A binder for this site has to cover exposed hydrophobic side chains while satisfying the polar groups scattered among them. Burying a greasy patch pays, but taking water from an amide or imidazole without supplying a new partner costs energy.

The target is a hemerythrin HHE cation binding region from Gammaproteobacteria: MKVVQQMNFIRWSDQYSVNIKLIDDQHKHLIKLINKMHEIILVGGNQKKVELIIEKLFEYTNYHFKTEEKLLETYSYPNWQIHRKEHDDLLKQLLKLKVRLVKGSTTVSLEVFAFLNNWLVNHILASDKKYSSYLNSKGVF

The starting design is a 63-residue minibinder with two helices: SRAEIVLISIQRFRGFARNLRRAILRARRRGDRRHARRLLRLFYRVAEYIKREEEKYRRLKRQ

Predicted structure:
């Protein structure tokens, strides 16, 4: 059951766009998964849904990072190894938080949402935005 | 900028705190006192996190 109007954690905004449709669509899907997890935690009463949604989020995050890394490597973005290193560190942290969250502590969800917020905001607005003009100059939109 | 990123975080977690208040009220209304207590504990931790982020923002703006 959705008890959901205005209960989003993150709303998409054009400020998050990297002007590459594939990547913007994947960032929107990540936001959708984060908001779904937020809803499930607020409603309560179903640990299986919590386990499912954090697993989906982890799997999609990994898929999304591989998509970005392939684009950056294919077009020889000068900092692509640094960007991959950021992804590896983020995935390691997300895995640790996933394990803790499935152990059932509601207070761990603050740490998870703080991590997801910092990751999404810092990574998109700082790191992903840096590659936007480079890839656009190579014809990637 | 780093200050803008922290401000976005503050605004987002203020929204999370508002959502928690609504969810606590809904849980109480349906008689789910255990979930309401869990959410209330989370609410206080979120409020504390917001205070720390606000202090971080003030430090960044002083530079």
């Amino acid at each position: 059951m959705k008890v959901v109007q205005q209960m989003n954690f993150i709303r998409w905004s054009d400020q998050y766009s990297v002007n590459i449709k594939l990547i913007d669509d994947q960032h929107k899907h990540l936001i959708k998964l984060i908001n779904k997890m937020h809803e499930i935690i607020l409603v309560g009463g179903n640990q299986k849904k919590v386990e499912l949604i954090i697993e989906k989020l982890f799997e999609y995050t990994n898929y999304h990072f591989k998509t970005e890394e392939k684009l950056l490597e294919t077009y020889s973005y000068p900092n692509w190894q640094i960007h991959r290193k950021e992804h590896d560190d983020l995935l390691k942290q997300l895995l640790k938080l996933k394990v803790r969250l499935v152990k059932g502590s509601t207070t761990v969800s603050l740490e998870v949402f703080a991590f997801l917020n910092n990751w999404l905001v810092n990574h998109i607005l700082a790191s992903d935005k840096k590659y936007s003009s480079y890839l656009n100059s190579k014809g990637v939109f | 900028s780093r200050a803008e990123i922290v401000l976005i975080s503050i605004q987002r977690f203020r929204g999370f705190a508002r959502n928690l208040r609504r969810a606590i009220l809904r849980a109480r209304r349906r008689g789910d006192r255990r979930h309401a207590r869990r959410l209330l504990r989370l609410f206080y931790r979120v409020a504390e996190y917001i205070k720390r982020e606000e202090e971080k923002y003030r430090r960044l703006k002083r530079q």

Every structure here is modelled, and every verdict on binding is a prediction from that model, with nothing measured. Each round alters the parent, meaning the best design so far. Changed residues belong to the binder, and the partners they touch belong to the target.

Round 1 makes I5Y and N19I. Ile5 rests on Val121, while Asn19 lies against Met7 and hydrogen-bonds to His38. Against the parent, the pair likely loses heavily on binding. Tyr5 additionally reaches Leu125 and Ile19 reaches Leu42, but isoleucine cannot hydrogen-bond to His38, which may outweigh the extra packing.

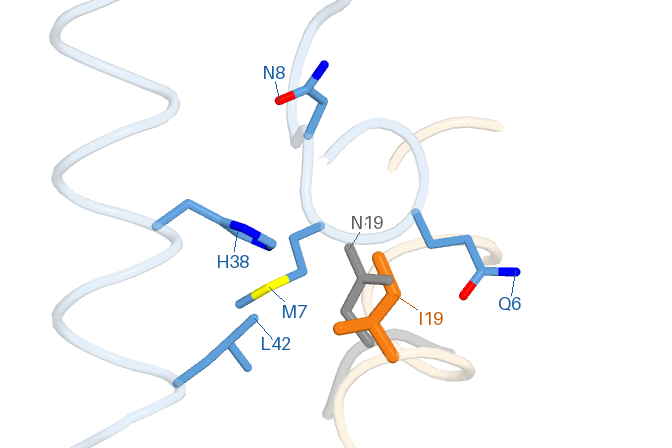
N19I beside target Met7, His38 and Leu42, with the old side chain gray, the new one orange and target residues blue. These views use one predicted model apiece and draw its polar contacts as dashes; the text follows the consensus of the predictions, so the two can differ.

Round 2 combines F16A, N19S, A23Q and V46Y. Phe16 sits among Phe9, His38 and Phe113, Asn19 bonds to His38, Ala23 touches Leu42, and Val46 grazes Leu110. With these changes, predicted binding weakens sharply. Ala16 keeps only Phe9, and Ser19 and Gln23 hold almost nothing. Tyr46 bonds to His38, apparently too little compensation for the lost packing.

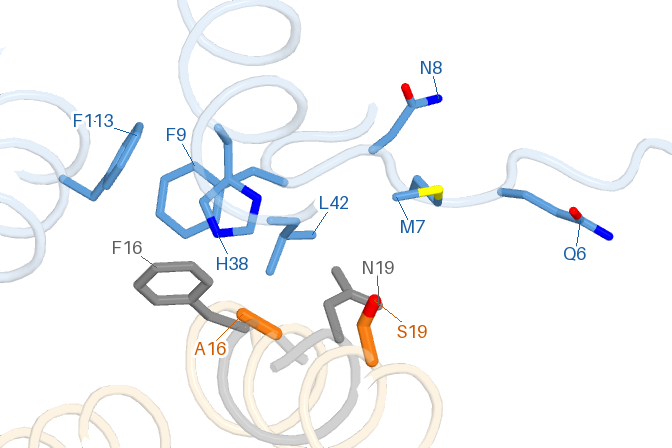
N19S and F16A near target Phe9, His38 and Phe113.

Round 3 tries L20W and R30V. Leu20 contacts the target's Leu42, and Arg30 hydrogen-bonds to the Val43 backbone. When it comes to this pair, predicted binding gets much worse. The model cannot place the binder reliably, so crowding by the bulky tryptophan is only a guess.

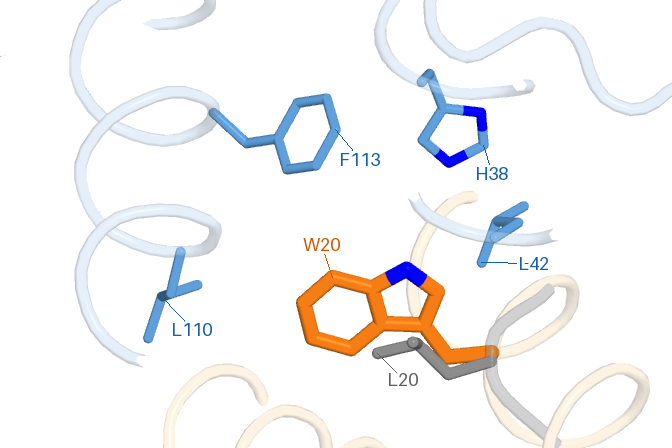
L20W near target His38, Leu42, Leu110 and Phe113.

Round 4 makes R30E and R38K, replacing the arginines that reach the Val43 backbone and Thr106, respectively. Against the parent, this likely ties on binding, and the parent stays. Neither new side chain keeps a steady partner, suggesting that both arginine contacts are dispensable.

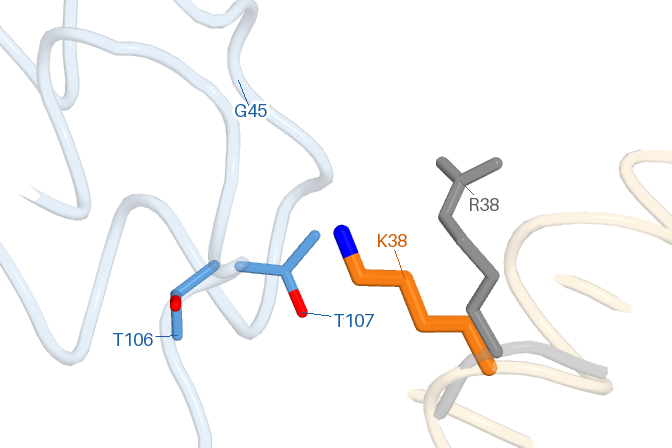
R38K near target Thr106 and Thr107.

Round 5 pairs S9Q with N19L. Ser9 hydrogen-bonds to Asn117, and Asn19 to His38. With these changes, modelled binding weakens greatly. Gln9 preserves its bond, whereas Leu19 retains only Met7, so suspicion falls on the abandoned histidine.

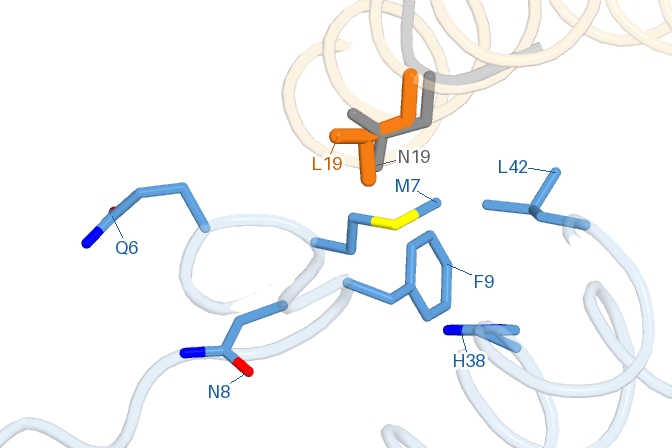
N19L near target Met7 and His38.

Round 6 brings R22E, R30H, L42D and Y49L. Arg22 brushes Gln6, Arg30 bonds to Val43, the binder's Leu42 lies on Thr107 and Leu110, and Tyr49 covers Leu110 and Ala114. Here predicted binding gets far worse. Glu22 and His30 find no lasting partners, while Asp42 and Leu49 only skim the surface. Uncovering Leu110 and setting a carboxylate beside it plausibly hurts.

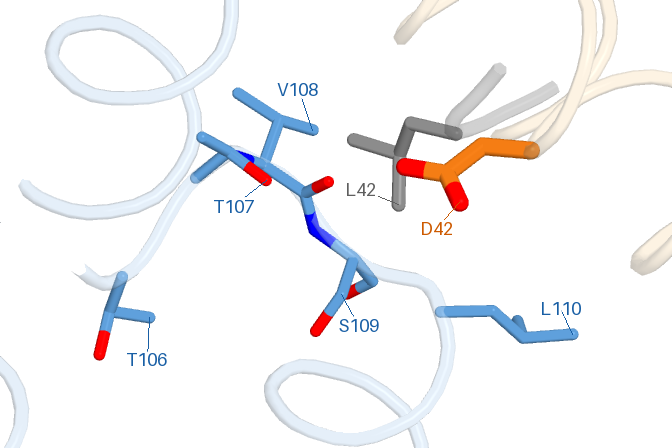
L42D near target Thr107, Ser109 and Leu110.

Round 7 makes R26S and L39P. Arg26 only grazes Val3 and Met7, as Leu39 does Ile41 and Leu42. Against the parent, this likely loses by a wide margin. Ser26 is out of contact, Pro39 meets Gly44, and the binder's Asn19, Arg30 and His35 each lose hydrogen bonding. Proline lacks a backbone NH and may distort the second helix.

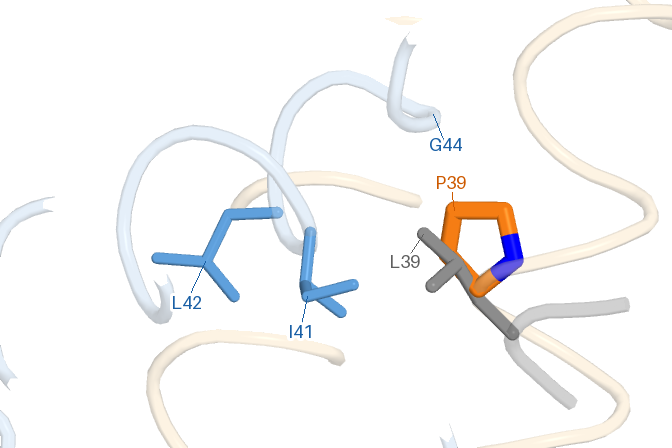
L39P near target Ile41, Leu42 and Gly44.

Round 8 tries R12N and R26V. Arg12 lies across Phe9 and Ile10, hydrogen-bonding to Tyr16, Asn117 and the Phe9 backbone; Arg26 barely reaches the target. With these changes, predicted binding improves, and both pass into the new parent. Asn12 keeps the packing and the Asn117 bond, while Val26 brushes Val4. The binder's Ile8 now meets Gln15 and Tyr16, and its Arg45 forms a salt bridge with Glu111. The shorter residue at 12 may let the helix settle differently, though neither change is tested alone.

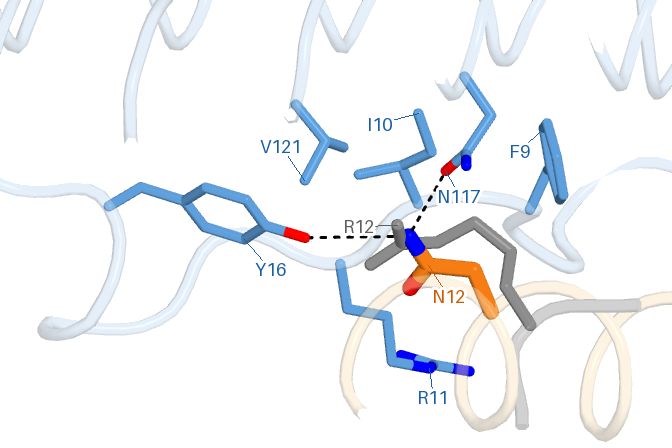
R12N among target Phe9, Ile10, Tyr16 and Asn117.

Round 9 combines F16K, A23G, R30K and R45Q. Phe16 contacts Phe9, His38 and Phe113, Ala23 touches Val4 and Leu42, Arg30 bonds to Val43, and Arg45 meets Leu110 and Glu111. For this set, computed binding gets worse. Lys16 keeps its neighbours and bonds to His38, but Gly23 and Lys30 disengage and Gln45 loses the salt bridge. A charge among aromatic rings and a helix-loosening glycine are both possible costs.

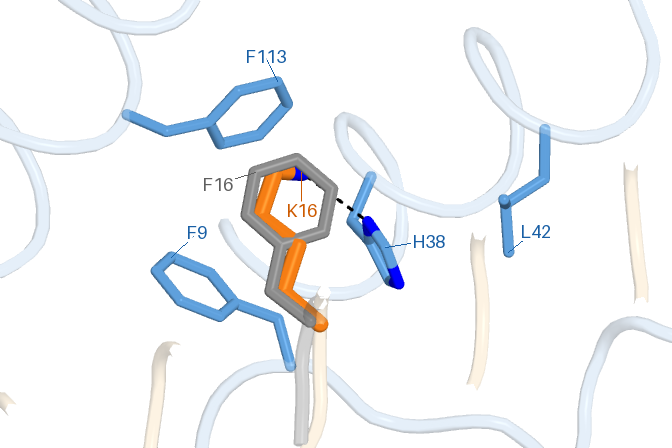
F16K among target Phe9, His38 and Phe113.

Round 10 makes I8L, F16M, L20R and L42I. Ile8 touches Gln15 and Tyr16, Phe16 sits by Phe9 and Phe113, Leu20 meets the target's Leu42, and the binder's Leu42 covers Leu110. Against the parent, the set likely loses badly. Met16 keeps its partners, but Leu8 loses Gln15, and Arg20 and Ile42 barely make contact. The binder's Asn19 also loses its His38 bond. Poorer hydrophobic fit at 20 and 42 is a reasonable explanation.

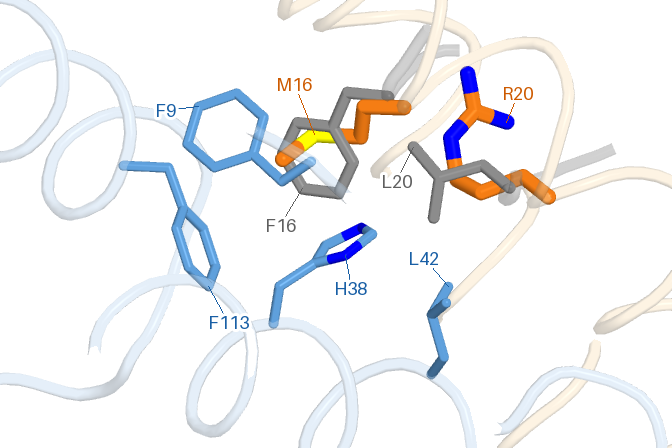
F16M and L20R near target Phe9, His38, Leu42 and Phe113.

Round 11 brings S9K, G15N, F16L and R45E. Ser9 bonds to Asn117, Gly15 has no steady partner, Phe16 contacts Phe9, His38 and Phe113, and Arg45 meets Leu110 and Glu111. With these changes, predicted binding improves, and all four are carried forward. Lys9 lies along Asn117, Asn118 and Val121, bonding to Asn118, Asn122 and, through its backbone, Asn117. Asn15 bonds to the Phe9 backbone, Leu16 still covers both phenylalanines, and Glu45 keeps Leu110 without the salt bridge. Lysine's greasy stem and polar tip seem suited to this mixed surface, although the credit belongs to the set.

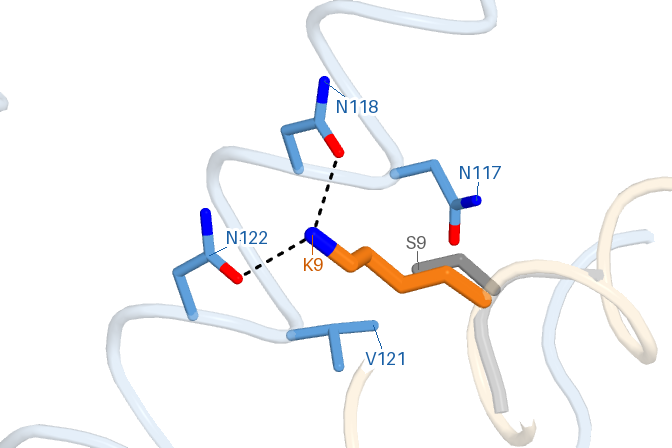
S9K beside target Asn117, Asn118, Val121 and Asn122.

Round 12 tries N12D, N15K, V46I and Y49L. Asn12 now bonds to Tyr16 and Asn117, Asn15 bonds to the Phe9 backbone, Val46 grazes Leu110, and Tyr49 rests on it. This time modelled binding gets far worse. Asp12 keeps only Asn117, Lys15 approaches the positive Arg11, and the binder's Lys9 loses several contacts. Ile46 gains Leu110 as Leu49 slips off it. Charging both neutral amides probably upsets the polar network.

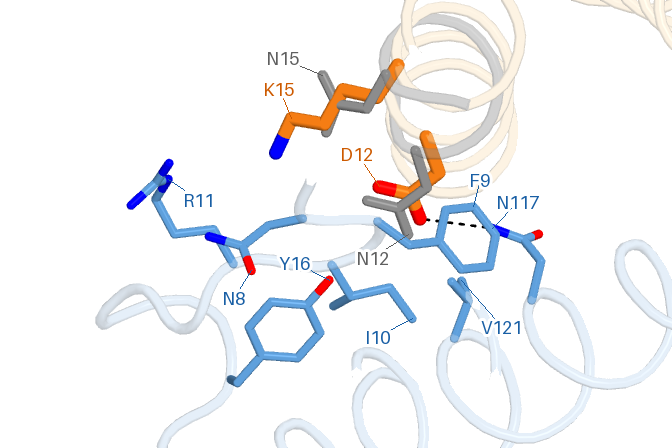
N12D and N15K near target Phe9, Arg11, Tyr16 and Asn117.

Round 13 makes L39F and L42E. Leu39 touches the target's Leu42, while the binder's Leu42 nestles against Val108, Ser109, Leu110 and Phe113. Against the parent, this likely loses on binding. Phe39 keeps its partner, but Glu42 holds only Ser109, suggesting that a carboxylate suits this largely hydrophobic patch poorly.

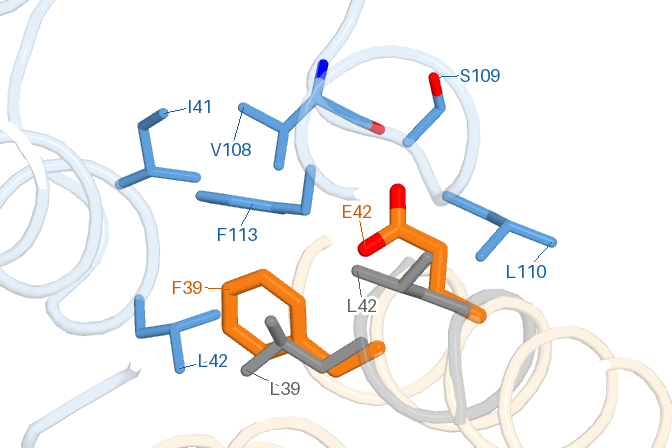
L42E and L39F near target Leu42, Val108, Ser109, Leu110 and Phe113.

Round 14 combines I5Y, K9L, N12I and L16I. Ile5 rests on Leu125 and Ala126, Lys9 and Asn12 bond around Asn117, and Leu16 covers Phe9 and Phe113. With these changes, predicted binding weakens severely. Tyr5 adds a bond to the Leu125 backbone and Ile16 keeps its partners, but Leu9 and Ile12 make no hydrogen bonds. They probably cover polar groups without satisfying them.

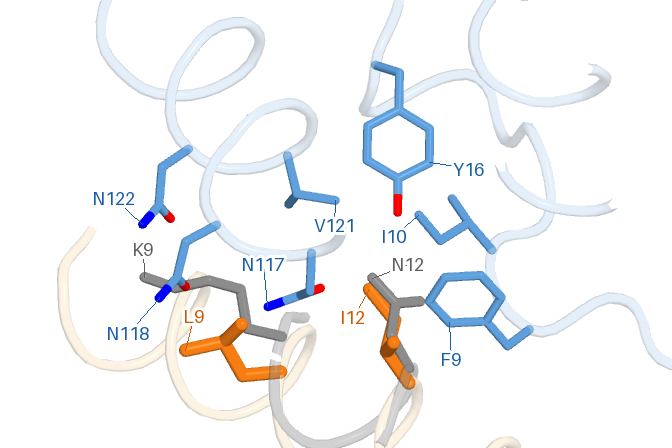
N12I and K9L near target Ile10, Tyr16, Asn117, Asn118 and Asn122.

Round 15 brings I8A, N19E, L39A and L42M. Ile8 touches Gln15 and Leu125, Asn19 bonds to His38 and the Asn8 backbone, Leu39 meets the target's Leu42, and the binder's Leu42 spans Val108 to Phe113. For this set, computed binding gets much worse. The alanines largely lose contact, Glu19 makes neither hydrogen bond, and Met42 gives up Val108 and Leu110. These scattered losses probably add up.

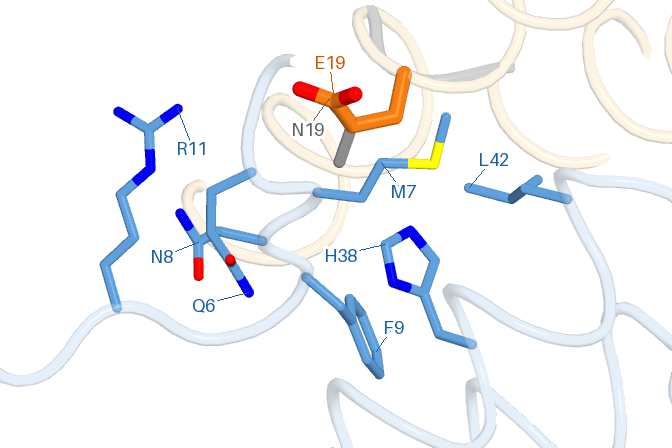
N19E near target Met7, Asn8 and His38.

Round 16 makes I5V and V46I. Ile5 contacts Leu125 and Ala126, and Val46 skims Leu110. Against the parent, this likely ties, so neither change is kept. Val5 retains Leu125 and Ile46 still only skims Leu110, suggesting that these peripheral positions tolerate small differences in size.

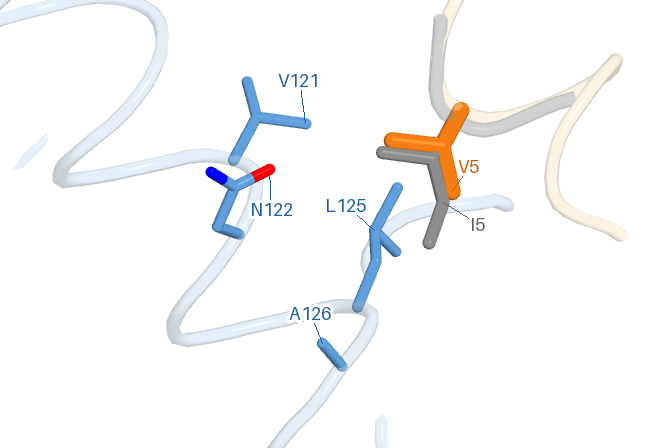
I5V near target Leu125 and Ala126.

Round 17 pairs N19L with R22K. Asn19 bonds to His38 and the Asn8 backbone, and Arg22 lies on Val3 and Met7. With this pair, predicted binding weakens. Leu19 touches Met7, Asn8 and Phe9 without hydrogen bonds, and Lys22 disengages. Every replacement for Asn19 has lost the His38 bond and fared worse, which implicates that bond, though always alongside other changes.

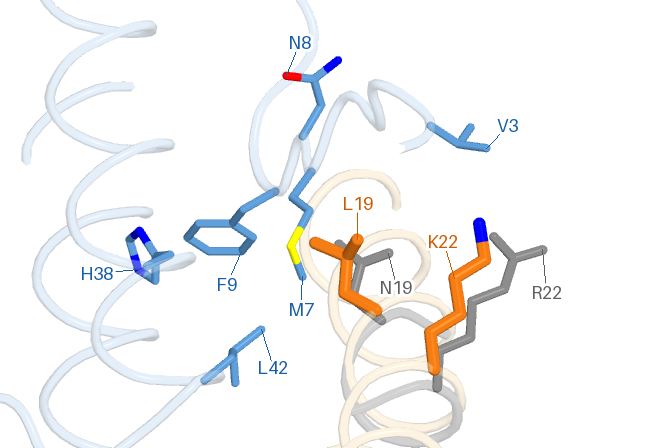
N19L and R22K near target Val3, Met7, Asn8 and His38.

The best design is the one from round 11, carrying S9K, R12N, G15N, F16L, R26V and R45E. It is predicted to bind far better than the start, with a confidently modelled interface.

Its sequence is: SRAEIVLIKIQNFRNLARNLRRAILVARRRGDRRHARRLLRLFYEVAEYIKREEEKYRRLKRQ

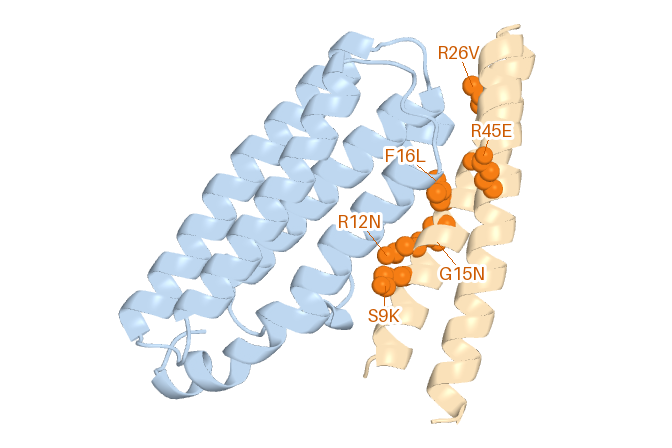
The final complex, with the target pale blue, the binder pale orange and side chains that differ from the start as orange spheres.

The predictions favor a hydrophobic centre with well-matched polar partners around it. On the binder, Phe13, which no round changes, and Leu16 cover the target's Phe9 and Phe113. Leucine at 20 meets the target's Leu42, while leucine at 42 and tyrosine at 49 cover Leu110. The favored polar residues are lysine at 9 for the target's Asn117, Asn118 and Asn122, and neutral asparagines at 12 for Tyr16 and Asn117, at 15 for the Phe9 backbone, and at 19 for His38. Binder positions 30 and 38 appear forgiving, as do 5 and 46 for small aliphatic swaps.

Since changes always come in groups, the warnings are inferences. The predictions disfavor hydrophobic replacements at binder positions 9, 12 and 19, acids at 42, tryptophan or arginine at 20, alanine at 16, a positive charge at 15 beside the target's Arg11, and proline within the second helix.